# A helical minibinder at the surface of skip24

The starting design, a 72-residue minibinder, lay against the F-box protein skip24 from Trifolium pratense using two helices and the loop between them.

Target: MSSLPEELWTKILELGIQNSGLTYEDLCWISISCRLLHRLSSEDSLWNHLLSTDFPLFPASSFPYWSSKSLYLLRIKERILIEAAYQQRLVEEQILHYQEQL

Starting design: SERGREMLKAAARQVLEVLDPIDRRARYAAEHGIMPGGEEFVRRFRRYLRRVLRELARDYDDPELRELIDRI

Modelled complex:
Amino acid sequence: MSSLPEELWTKILELGIQNSGLTYEDLCWISISCRLLHRLSSEDSLWNHLLSTDFPLFPASSFPYWSSKSLYLLRIKERILIEAAYQQRLVEEQILHYQEQL
Amino acid sequence: SERGREMLKAAARQVLEVLDPIDRRARYAAEHGIMPGGEEFVRRFRRYLRRVLRELARDYDDPELRELIDRI
């Protein structure tokens, strides 16, 4: 059985992440396509690059038992929740301001 | 090299084979509210794949390879 060019797929994904041609959301879409791409899109080298770019103050090596993908997704979830809470507080402050003017 | 040329053709054929299920799963996820933006993802991914494969194919001057990439 001739093997597929797995190494080329790896380079395609690496170049995309390193040159910002692919996002973490793209990797998530790629991961649900097939078994090969699921495995390749989960490689720590890709997610370590994303961690260093998007979360430079939170070193990945601090969590040796977690995959870099799992750590990145936790960090992005935390960022989304913090931003949502901030936006909710701004809306609540605007409502209170409007009520005081009545 | 001749081996590099055949590897690129194999990769282009594999990309064509993989894109159909990617498109179906992205469309399904967007339609059912699981993950919106699937069609945009497929368009961006196809464009990215064409760009990368064209760059890698630059030195081979191979009409079959060019045709495969153009189908992506």

The binder's first helix ran past target P5, L8 and W9 to W29, I32 and S33. The second set F41, F45, Y48 and L49 against a mostly hydrophobic surface, while its R44 formed a salt bridge with target D26. All structures and outcomes here were computed, by predicting each complex and assessing its interface, and none was measured.

## The two contact helices

In the first step, the binder was altered by M to A at position 7 and P to N at position 21. Its predicted grip tightened, and both mutations entered the parent sequence, the best design so far. M7 had grazed target L8, whereas A7 rested against L4. Unlike proline, asparagine can donate a hydrogen bond, and N21 made one to the backbone of target S33. Either mutation could have supplied the gain.

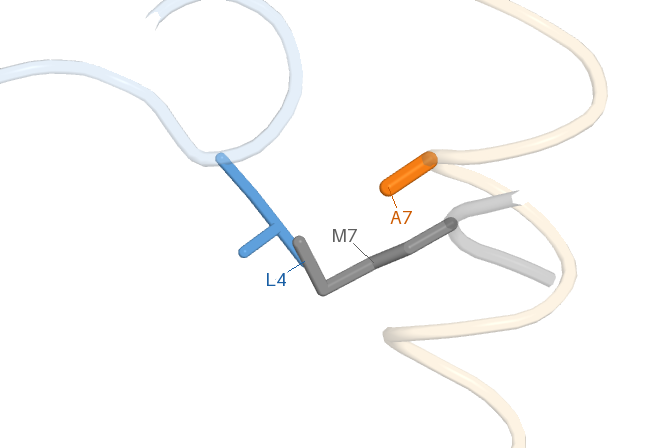
M to A at position 7 beside target L4, with the old side chain gray, the new one orange and target residues blue. In every panel, a dashed line is a polar contact in that particular model; the text counts only contacts that most of the models share.

With V to W at position 15 and F to Y at position 41, the predicted interaction was severely undermined. No reliable binding arrangement emerged. V15 had lain against target W9, and F41 across D26, W29 and I30, so the added bulk or hydroxyl may not have fitted.

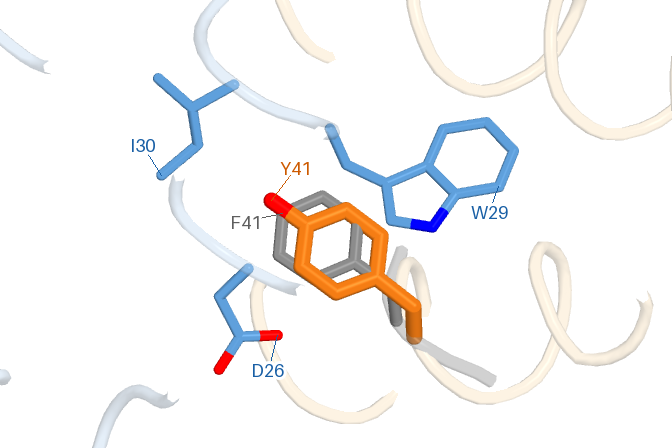
F to Y at position 41, with target D26, W29 and I30.

Changing A to M at position 26 and F to Y at position 45 rendered the binder far less potent in prediction. Again it could not be placed with confidence. A26 had faced target W29, and F45 had met L22 and I30, nonpolar neighbours with little to offer a hydroxyl.

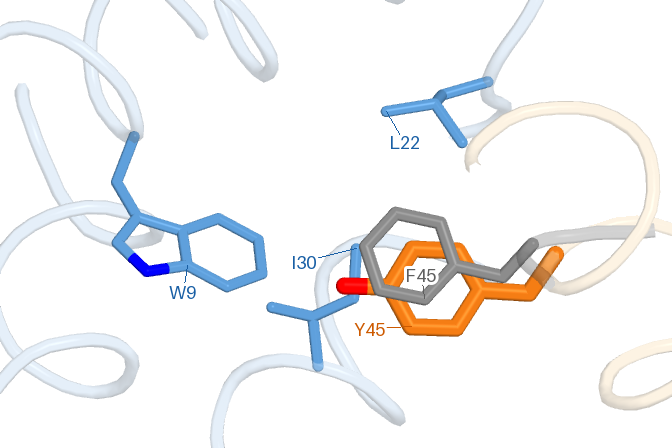
F to Y at position 45, with target W9, L22 and I30.

The next step introduced Q to N at position 14 and R to Y at position 44, and the modelled grip loosened. The shorter N14 kept the hydrogen bond to target W9 but lost the packing against it. Y44 traded the D26 salt bridge for a hydrogen bond to the target's S20 backbone and contact with L22, which binder F45 relinquished.

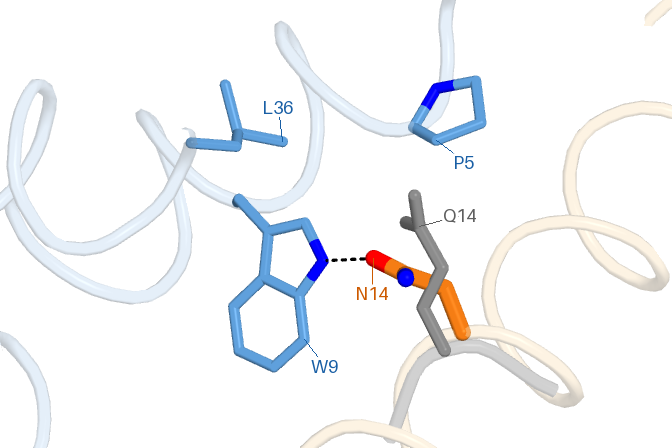
Q to N at position 14, with target P5, W9 and L36.

Owing to A to L at position 7 and F to M at position 45, the computed interaction was greatly weakened. L7 still met target L4, but M45 held only L22 and let go of I30. A flexible chain may have filled this site less well than a ring.

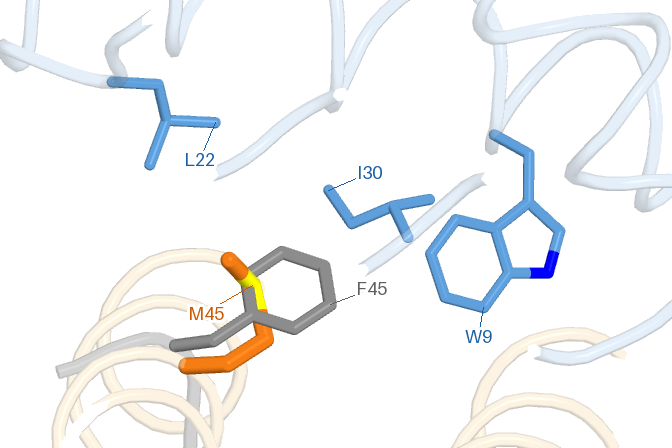
F to M at position 45, with target W9, L22 and I30.

Mutating L to P at position 8 and F to M at position 41 left a binder expected to be much less potent. Proline, which tends to disrupt helices, lost the leucine's light contact with the target's own L8. M41 retained target D26 and W29 but not I30, echoing the previous step.

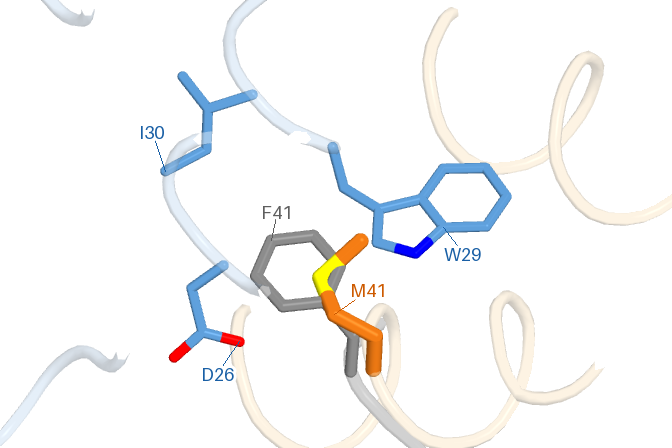
F to M at position 41, with target D26, W29 and I30.

## The patch around target L8 and W9, and the S33 edge

The binder was then altered by V to A at position 15 and L to F at position 56. Its predicted hold tightened, and both were carried forward. A15 still touched target W9. L56 had only brushed target L8, while the larger F56 lay against L8 and L15, plausibly covering more hydrophobic surface.

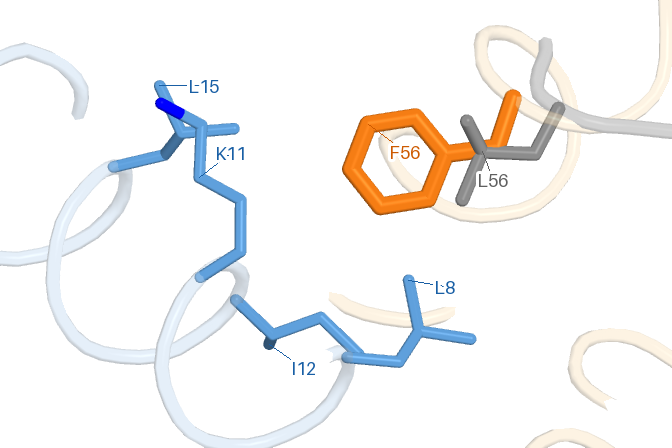
L to F at position 56, with target L8, K11, I12 and L15.

With A to N at position 15, N to Q at position 21 and R to M at position 25, the modelled interaction was badly undermined. N15 put a polar amide against target W9. Q21 merely skimmed S33 and C34, and M25 stayed against I32 but had no donor to offer. Hydrogen bonds to the target backbone at both S33 and I32 disappeared, a likely cost.

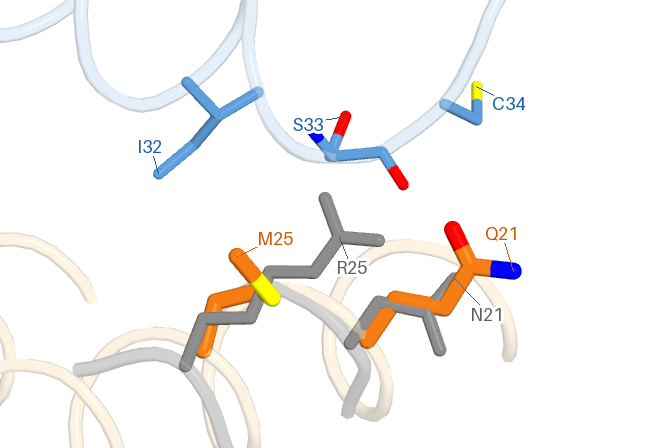
R to M at position 25 and N to Q at position 21, with target I32, S33 and C34.

Changing A to S at position 11, A to I at position 26 and L to F at position 53 made the binder less potent, as predicted. S11 and I26 kept their target partners, L8 and W29, and F53 engaged I12 more fully than leucine had. Binder L8 lost its hold on target L8, but the contacts otherwise left the decline unexplained.

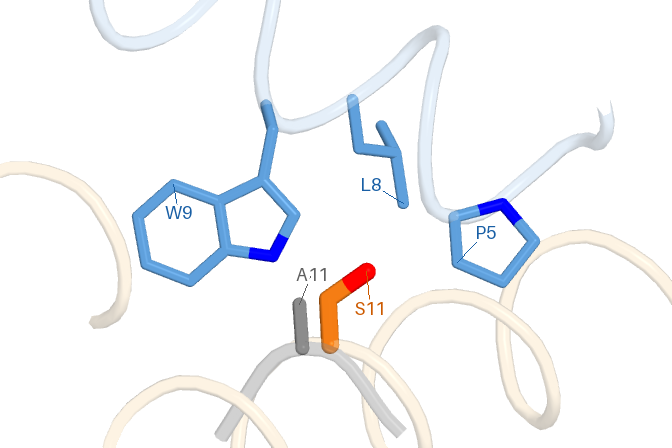
A to S at position 11, with target P5, L8 and W9.

The following step combined L to M at position 8, A to P at position 11 and L to F at position 49, and the computed grip loosened sharply. M8 and P11 still met target L8, and F49 reached I12 as well as W9, but binder A15 lost W9. The proline may have strained the helix, or the ring may have crowded the site.

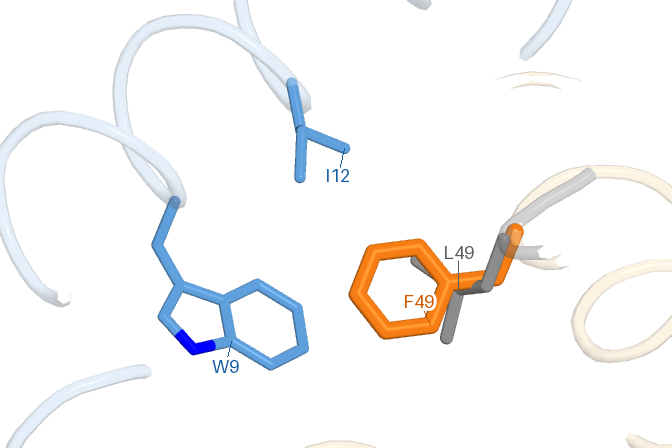
L to F at position 49, with target W9 and I12.

After Q to E at position 14 and R to F at position 44, the predicted interaction was essentially undisturbed, and the parent sequence stayed. E14, as long as glutamine, preserved both the hydrogen bond and the packing with target W9. F44 gave up the D26 salt bridge and took over target L22 from binder F45, suggesting that the bridge was dispensable.

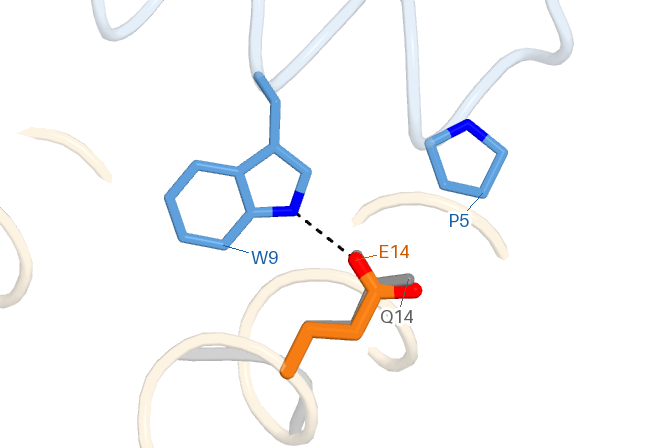
Q to E at position 14, with target P5 and W9.

Mutating L to A at position 8 and L to F at position 49 rendered the binder far less potent in the model. The small A8 hardly reached target L8. F49 again added I12 to its W9 contact, so touching more of the target had not ensured a better fit.

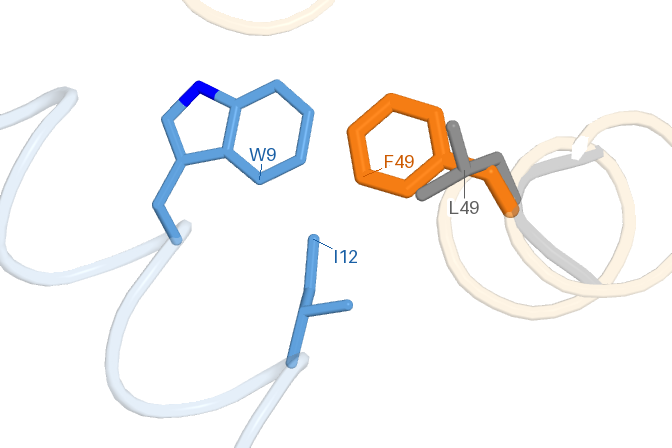
L to F at position 49, with target W9 and I12.

## The target's N-terminal end and the D26 rim

The binder next received G to R at position 4, A to V at position 10 and A to L at position 30. Its predicted grip tightened, and all three joined the parent sequence. R4 lightly touched target L4 and L8, unlike glycine, and V10 settled against P5, which alanine had only grazed. L30 stayed clear of the target, while binder F56 gained I12. Replacing glycine may also have steadied the helix.

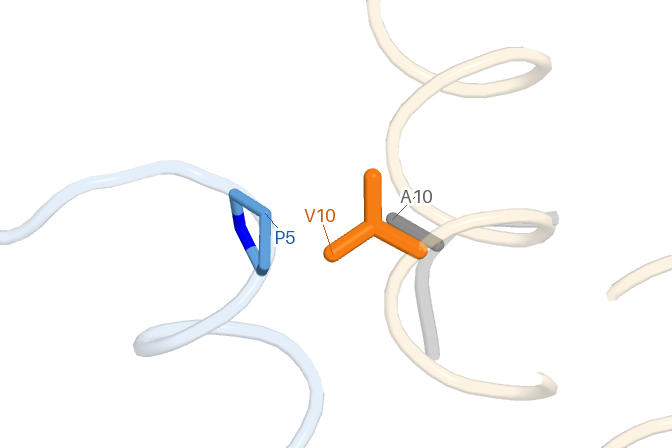
A to V at position 10, with target P5.

Owing to A to Q at position 7, L to N at position 8 and L to Y at position 49, the modelled interaction was heavily undermined. No dependable complex was obtained. Each mutation brought a polar group to a nonpolar contact, with target L4 and P5, L8, and W9 respectively, which probably suited that surface poorly.

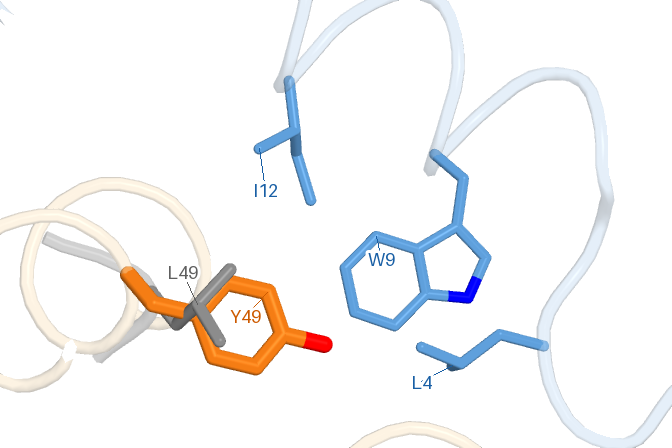
L to Y at position 49, with target L4, W9 and I12.

Changing L to F at position 8 and R to K at position 44 left the binder about equally potent in prediction, and neither was kept. F8 maintained contact with target L8, although binder F56 lost it. K44, still positive, preserved the D26 salt bridge and added a hydrogen bond to the backbone of target G21.

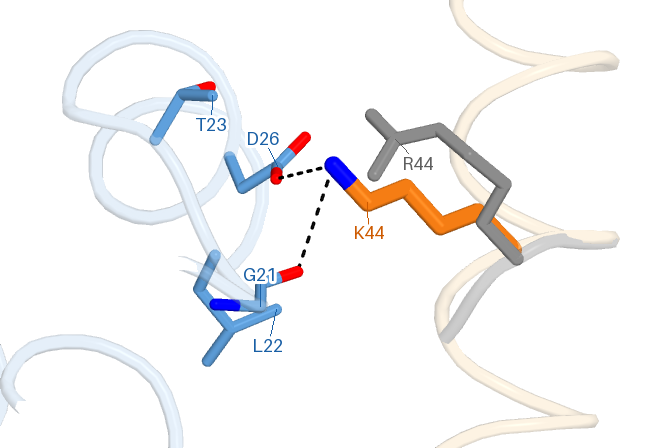
R to K at position 44, with target G21, L22, T23 and D26.

The binder was also altered by A to V at position 11 and E to R at position 67. Its computed grip remained much as it was, and the parent sequence stood. A11 had only brushed target L8 and W9, while V11 pressed against both and P5, without evident benefit. Position 67, on the third helix, had no lasting target contact with either side chain.

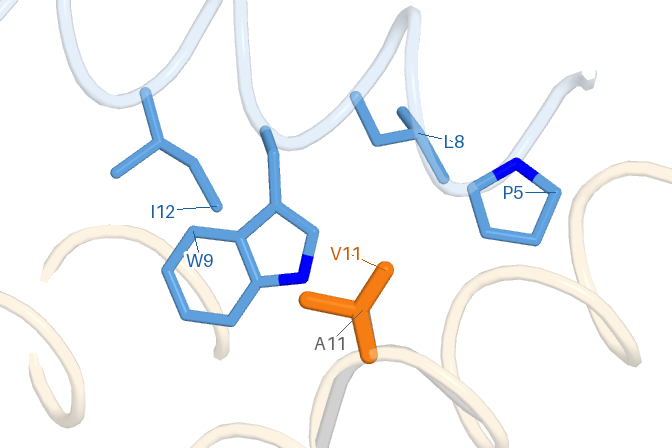
A to V at position 11, with target P5, L8, W9 and I12.

## The whole interface

The best design carried R4, A7, V10, A15, N21, L30 and F56. It was predicted to bind far better than the start, with a confidently modelled interface.

Final design: SERRREALKVAARQALEVLDNIDRRARYALEHGIMPGGEEFVRRFRRYLRRVLREFARDYDDPELRELIDRI

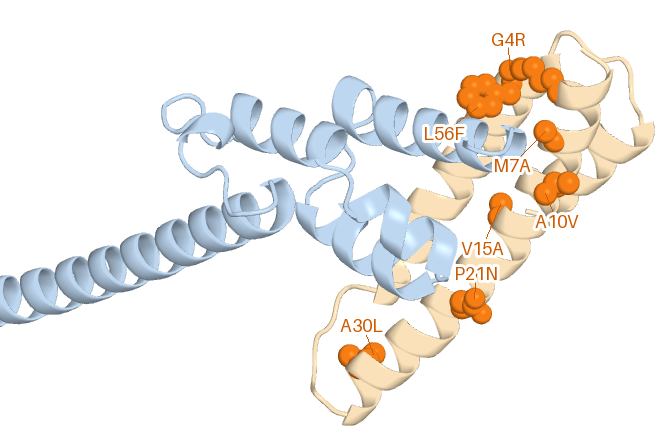
The final complex, with the target pale blue, the binder pale orange and side chains that differ from the start as orange spheres.

Because mutations always came in groups, preferences at single positions remained inferences. The predictions favored closely fitted hydrophobic side chains: binder F41 and F45 against target I30, leucine at 49 beside W9, and F56 across L8, K11, I12 and L15. They favored alanine at binder positions 7, 15 and 26, valine at 10, and leucine or phenylalanine at 8.

Among polar contacts, they favored binder N21 and R25 bonding to the target backbone at S33 and I32, and glutamine or glutamate at 14 reaching W9. Binder Y48, never varied, bonded to the backbone of target I12 and G16. Position 44 accepted arginine, lysine or phenylalanine. The predictions argued against tyrosine or methionine at binder positions 41 and 45, aromatic rings at 49, larger side chains at 7, 15 and 26, and proline at 8 or 11.